Interviewer: The target is an FkbM family methyltransferase from Comamonadaceae: MKALIKALAHRAGLDVMSLAYSRDYIYDRFLPGALKGHGIQAVIDIGANIGGYGELLRRVGFAGDIHSFEPCSQPFGELARKAAGDPRWHVYQKAASDRSGTAQIHTMVGSELNSFLSLRESSRKMTETGTEDVETVTLDGLDLPIDWSRTFVKIDTQGHDVKVMSGGRNVLRQAALIQSEVSFLPIYQGMPAFDEAIASLKELGFDVIGMFPVSRDSLGRVQEFDCLCVNRNLPR

The starting nanobody, numbered sequentially along its chain, is: EVQLVESGGGQVETGGSLRLSCQASGSISSFKQMAWFRQRPGKEREFVATIIIATDDTTYGSSVKGRFTISRDNAKSTVYLQMNSLKPEDTAVYYCYATNNPSVSWGQGTQVTVSS

In silico complex, binder last:
Amino acid sequence: MKALIKALAHRAGLDVMSLAYSRDYIYDRFLPGALKGHGIQAVIDIGANIGGYGELLRRVGFAGDIHSFEPCSQPFGELARKAAGDPRWHVYQKAASDRSGTAQIHTMVGSELNSFLSLRESSRKMTETGTEDVETVTLDGLDLPIDWSRTFVKIDTQGHDVKVMSGGRNVLRQAALIQSEVSFLPIYQGMPAFDEAIASLKELGFDVIGMFPVSRDSLGRVQEFDCLCVNRNLPR
Amino acid sequence: EVQLVESGGGQVETGGSLRLSCQASGSISSFKQMAWFRQRPGKEREFVATIIIATDDTTYGSSVKGRFTISRDNAKSTVYLQMNSLKPEDTAVYYCYATNNPSVSWGQGTQVTVSS
Repeated sequence: MKALIKALAHRAGLDVMSLAYSRDYIYDRFLPGALKGHGIQAVIDIGANIGGYGELLRRVGFAGDIHSFEPCSQPFGELARKAAGDPRWHVYQKAASDRSGTAQIHTMVGSELNSFLSLRESSRKMTETGTEDVETVTLDGLDLPIDWSRTFVKIDTQGHDVKVMSGGRNVLRQAALIQSEVSFLPIYQGMPAFDEAIASLKELGFDVIGMFPVSRDSLGRVQEFDCLCVNRNLPR
Repeated sequence: EVQLVESGGGQVETGGSLRLSCQASGSISSFKQMAWFRQRPGKEREFVATIIIATDDTTYGSSVKGRFTISRDNAKSTVYLQMNSLKPEDTAVYYCYATNNPSVSWGQGTQVTVSS
């Protein structure tokens, strides 16, 4: 019944979806067009967690290389399992940052909330489970077998995105697309302001092509956006 | 533990060709991916070409696409880089790279010099 209804709607140029999915629909429809339209052959997935974004990329038809970075051992184990059967999905137990070395990450009950930053007082109802020592690298210090001018860099590091950009200034200026999660209502101490995050993207030579709400507070204010940007300096 | 040894570098005139070889001390079928990088004078190391071992899928840097070809010979445990239509800007030390995530191996490099 549902499959028949969807098939008929698609023939009429319409989509049918659950109300819960409608919040993600615009992004999922936009993403493959952006990847194809910019000739993307590789995606760098910073803060990959359990590999959900890599799964999304395959689900929307991206067939190129995926390089996923997740520093924490628990989510990394799940990520590595998902990538094992995919010859073009590469995984790294490392955190991208503004310097190479070792650092501590605050671990949370939900691993998607793991962060280098401490929780703000207003966010204390999220439960921290401890810390983990992780290897840090800079994007500029990595040798990845990719053409940066046909690369999309997705950054989702729970308040660390600006530092990732700082450590990758050379390679990110060559990248075709960047996505960063930017915050109006920070939930971590020391989290950069929205205008600082946007300024960092502009300094790297990127213009916004999409802003997608991710979360809202109890007043309905947007807490976080995914901000997708194109490199204005690359030829088409 | 796996060693990669490049060979085939040298001097060549603009428009010429060279073939680089990278021999592994063990079977290359055990790697997920092999690649060539290069470092031009005063520049950072940059990607040139890669091959996915399981599928033979290849990808090239934009500056070499159409001129360079990566290939492999499993029986010889060797990956090749055929470089055609060489330009002075191709002058660099060329490095072989292999990964089996997270392990990475590098060769020692071989010099390619393209004269005007």

Designer: All structures and outcomes here are computed, with binding judged from predicted interfaces rather than measured.

Interviewer: The first candidate changes the binder's threonine 50 to proline, in CDR2. What happens?

Designer: Predicted affinity is lower. Thr50 only grazes the target's Pro145, and with proline the binder has no reliable placement. Proline restricts the backbone and lacks an amide hydrogen, so it may disturb the local fold.

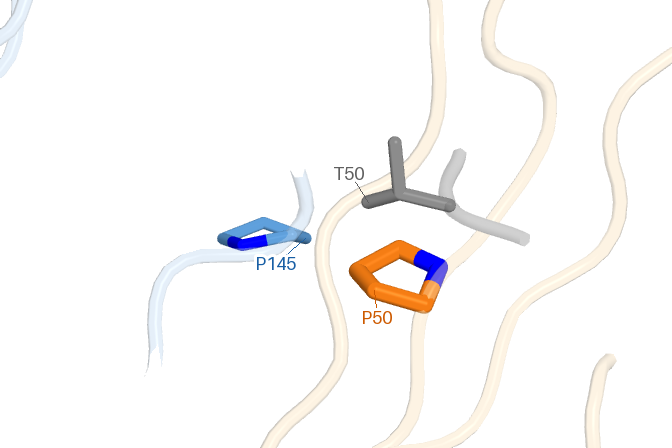
Threonine 50 to proline beside Pro145, with the old side chain gray, the new one orange and target residues blue. Here and below, any dashes link polar atoms that lie close in one sampled model; only those that persist from model to model count as bonds in the text.

Interviewer: What about asparagine 100 to threonine, asparagine 101 to arginine and proline 102 to glutamate, all in CDR3?

Designer: That is a large predicted loss, with no convincing pose. Of these residues, only Asn101 has steady contact, lying against the target's His90 and hydrogen bonding to it. Arginine may be too long there, but the substitutions cannot be judged separately.

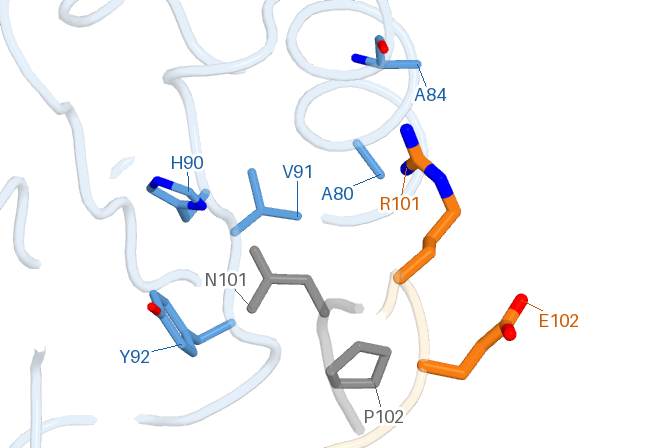
Asparagine 101 to arginine and proline 102 to glutamate, overlaid on the earlier pose near the target's His90, Val91 and Tyr92.

Interviewer: And glutamine 33 to histidine in CDR1, with aspartate 57 to glutamate and threonine 59 to asparagine in CDR2?

Designer: This is a far poorer predicted binder, and its placement is uncertain. Originally, Gln33 hydrogen bonds to the target's His90, Asp57 forms a salt bridge with its Arg88, and Thr59 brushes its Gln41, Asp65 and Arg88. The replacements are all polar, so altered shape or reach may be responsible.

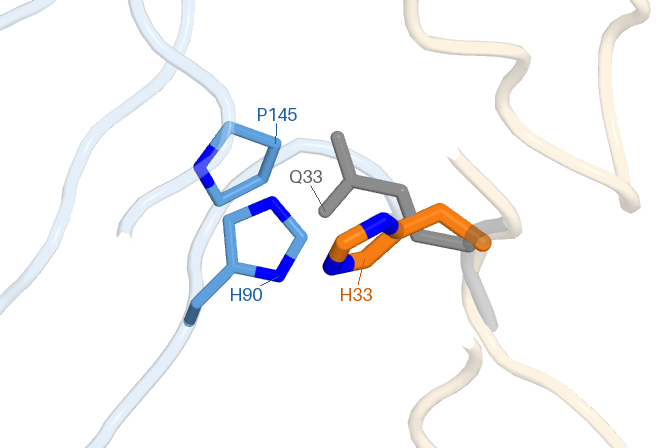
Glutamine 33 to histidine, overlaid on the earlier pose near the target's His90 and Pro145.

Interviewer: How does tyrosine 97 to valine, in CDR3, fare?

Designer: Predicted affinity is much lower. Tyr97 rests against the target's Pro145, whereas the valine version finds no dependable pose. Aromatic faces pair well with proline rings, and valine is probably too short to substitute.

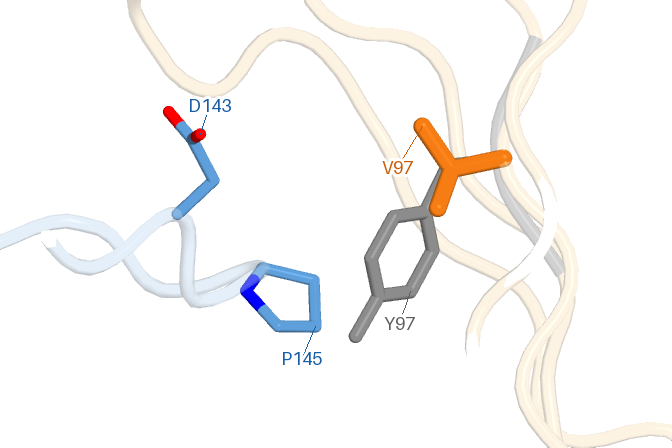
Tyrosine 97 to valine, overlaid on the earlier pose beside the target's Asp143 and Pro145.

Interviewer: Take lysine 32 to phenylalanine and glutamine 33 to glutamate in CDR1, plus threonine 50 to phenylalanine.

Designer: Together they bring a large predicted loss and an unresolved pose. Lys32 lies along the target's Pro87 and His90 and hydrogen bonds to its Trp89 backbone, which a phenylalanine side chain cannot do. Changing the Gln33 bond to His90 or crowding Pro145 from position 50 could also matter.

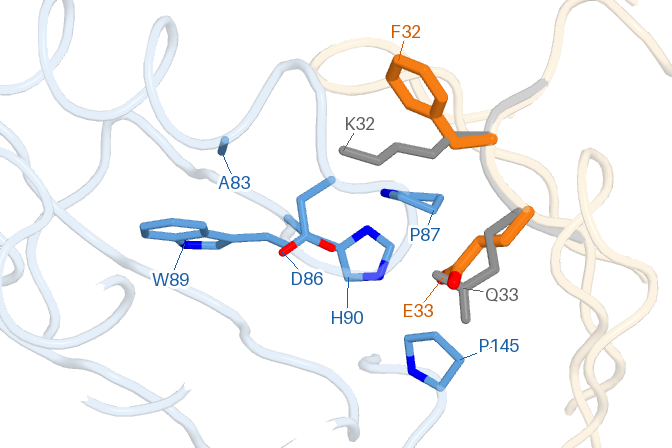
Lysine 32 to phenylalanine and glutamine 33 to glutamate, overlaid on the earlier pose near the target's Pro87, Trp89, His90 and Pro145.

Interviewer: What does threonine 55 to serine do in CDR2?

Designer: It makes a better predicted binder and becomes the current lead. Thr55 sits against the target's Pro87, while serine, a methyl group smaller, has no lasting contact. The contacts don't explain the gain.

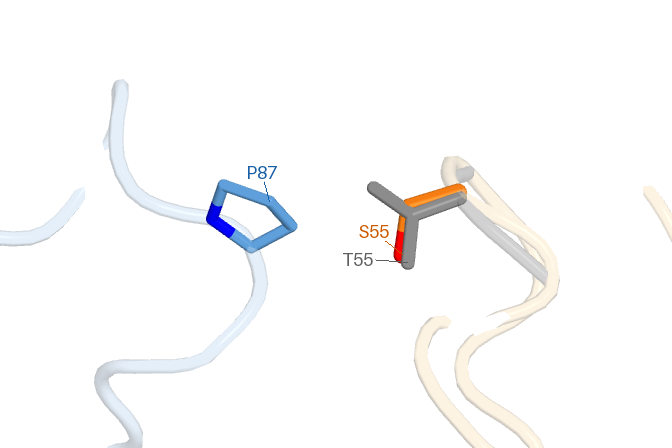
Threonine 55 to serine near the target's Pro87.

Interviewer: On that lead, what about tyrosine 97 to tryptophan?

Designer: Predicted affinity is far lower. The packing of Tyr97 on the target's Pro145 gives way to an uncertain pose. The larger ring may be hard to accommodate in this particular background.

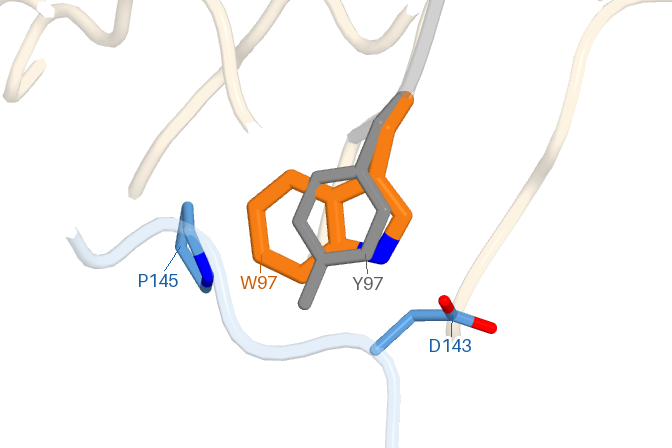
Tyrosine 97 to tryptophan, overlaid on the earlier pose beside the target's Asp143 and Pro145.

Interviewer: Suppose tyrosine 97 to tryptophan comes with serine 55 to threonine and aspartate 57 to valine.

Designer: The combination is a predicted gain, and all of it passes into the current lead. Trp97 packs against the target's Pro145, while the binder's Gln33 stops doing so. Thr55 lightly touches the target's Pro87, and Val57 merely grazes its Arg88, giving up the salt bridge. Since tryptophan alone loses, its effect seems to depend on position 55, 57 or both. No single substitution can take the credit.

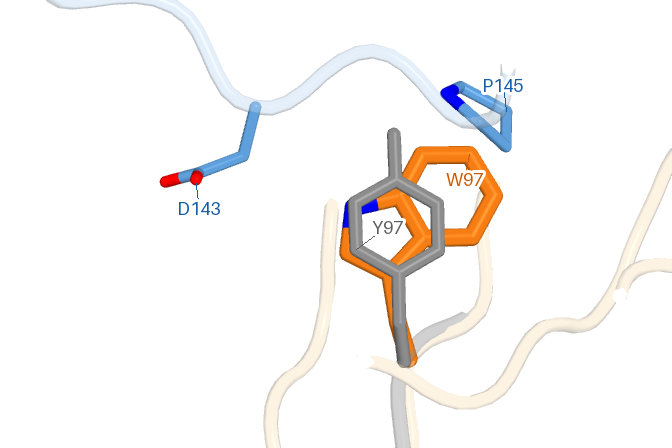
Tyrosine 97 to tryptophan beside the target's Asp143 and Pro145.

Interviewer: How about threonine 59 to valine?

Designer: The result is a much poorer predicted binder that cannot be placed with confidence. Thr59 only skims the target's Gln41 and Arg88. Valine has a similar shape but no hydroxyl, which may matter among polar neighbours, though such light contacts hardly explain the size of the loss.

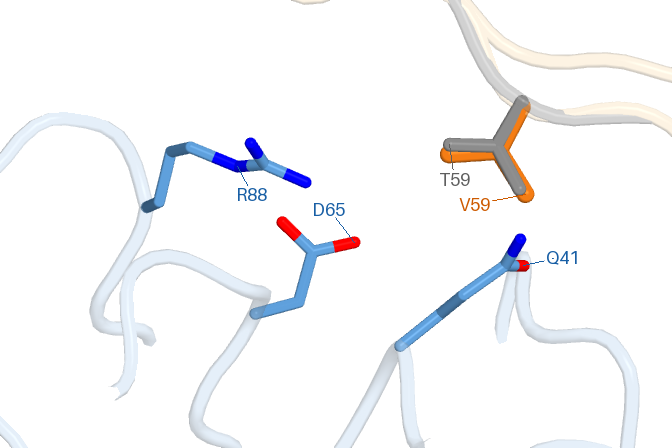
Threonine 59 to valine, overlaid on the earlier pose near the target's Gln41, Asp65 and Arg88.

Interviewer: And threonine 99 to serine, in CDR3?

Designer: Predicted affinity is higher, so Ser99 joins the current lead. Neither residue steadily touches the target. Elsewhere, the binder's Gln33 loses its hydrogen bond and packing with the target's His90, and Thr50 stops packing on its Pro145. These changes don't account for a gain, so an indirect effect on loop shape is only a guess.

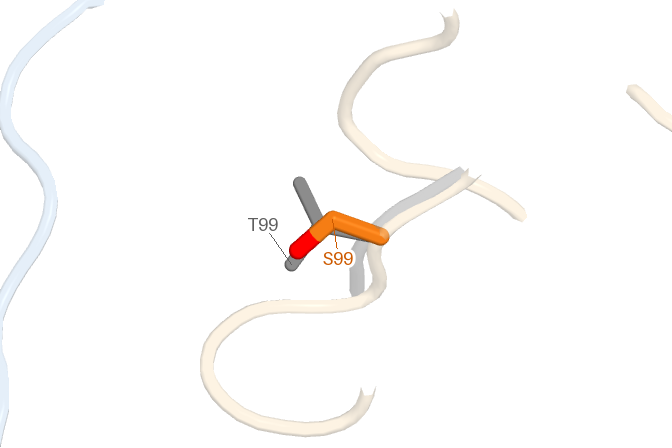
Threonine 99 to serine, with no target residue near enough to draw.

Interviewer: What comes of alanine 35 to glycine, in CDR1?

Designer: A large predicted loss, with no trustworthy pose. Ala35 makes only faint contact with the target's Pro145. Removing its methyl group might leave a cavity or loosen the binder's backbone beneath that site.

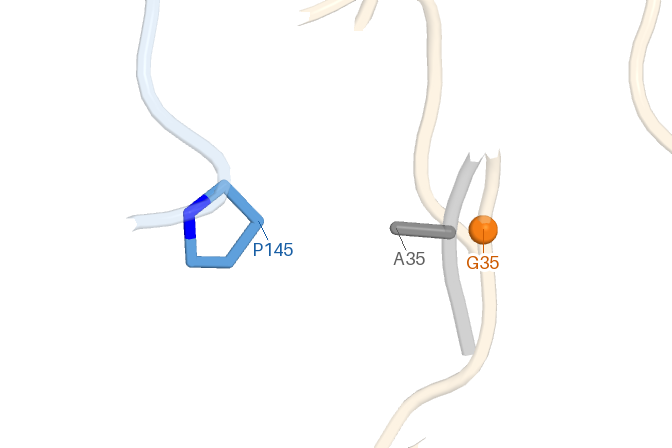
Alanine 35 to glycine, overlaid on the earlier pose beside the target's Pro145.

Interviewer: Consider isoleucine 52 to leucine in CDR2, threonine 55 to serine and asparagine 101 to glutamine.

Designer: Predicted affinity is much lower. Ile52 packs on the target's Pro87 and Arg88, but leucine keeps only Arg88, and Ser55 also lets go of Pro87. Gln101 still lies against the target's His90 but lacks the hydrogen bond that Asn101 makes to its Val91 backbone in the current lead. The binder's Arg45 also loses its salt bridge to the target's Asp143. Branching and length seem to matter, although the blame cannot be divided.

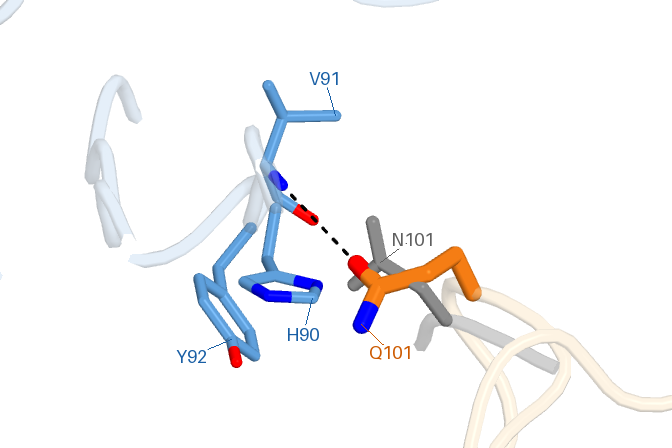
Asparagine 101 to glutamine near the target's His90, Val91 and Tyr92.

Interviewer: What about lysine 32 to glutamine alone?

Designer: That candidate is a far poorer predicted binder. Gln32 packs against the target's His90 and hydrogen bonds to it, but loses lysine's contacts with Pro87 and the Trp89 backbone. Lysine's length and charged tip probably suit this site better.

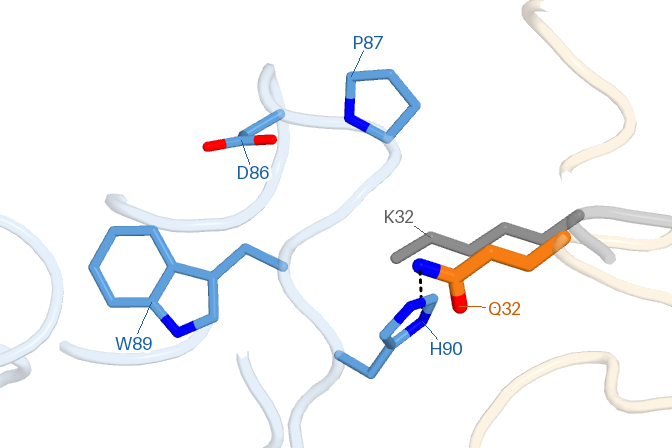
Lysine 32 to glutamine near the target's Asp86, Pro87, Trp89 and His90.

Interviewer: And lysine 32 to leucine, with threonine 55 to alanine and valine 57 to alanine?

Designer: The predicted loss is large, and the binder adopts a different pose. Leu32 meets the target's Phe30 instead of Pro87, Trp89 and His90. Ala55 rests on the target's Ile26 and Ala57 brushes it, leaving Pro87 and Arg88 behind. Losing the lysine anchor may contribute, but it is not isolated here.

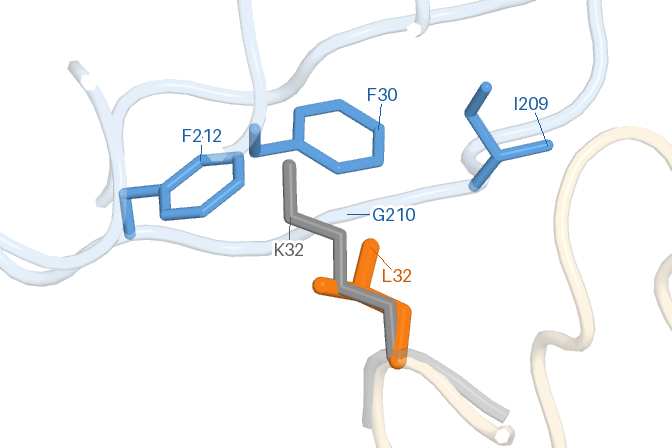
Lysine 32 to leucine, with the old binder overlaid on the new pose, near the target's Phe30, Ile209, Gly210 and Phe212.

Interviewer: Which design comes out best overall?

Designer: The one carrying aspartate 57 to valine, tyrosine 97 to tryptophan and threonine 99 to serine. Its interface is confidently modelled, and its predicted affinity is far higher than at the start.

Its sequence is: EVQLVESGGGQVETGGSLRLSCQASGSISSFKQMAWFRQRPGKEREFVATIIIATDVTTYGSSVKGRFTISRDNAKSTVYLQMNSLKPEDTAVYYCWASNNPSVSWGQGTQVTVSS

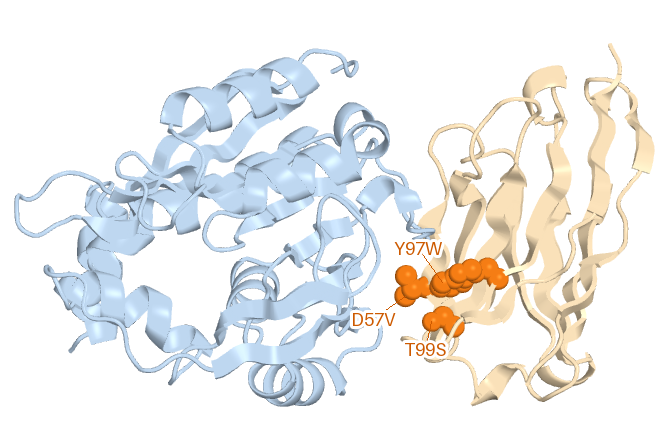
The final complex, with the target pale blue, the binder pale orange and side chains differing from the start as orange spheres.

Interviewer: What does this target want from a binder?

Designer: The predictions favor covering two patches. Along the target's Pro87 to Val91, they favor a long, charged Lys32 reaching the Trp89 backbone, a branched Ile52 against Pro87 and Arg88, and a short Asn101 amide beside His90, bonding to the Val91 backbone.

On the target's loop from Asp143 to Asp147, they favor aromatic packing from position 97 and the framework's Phe37, Phe47 and Trp106. The binder's Arg45 pairs with Asp143 and its Ser62 bonds to Asp147, though these framework positions are never varied.

Tryptophan at binder position 97 is favored only alongside Thr55 and Val57, and Ser99 helps without steady contact. The predictions argue against replacing Lys32, shrinking position 97 to valine, or introducing Pro50, Gly35 or Val59, even though those last positions hardly touch the target.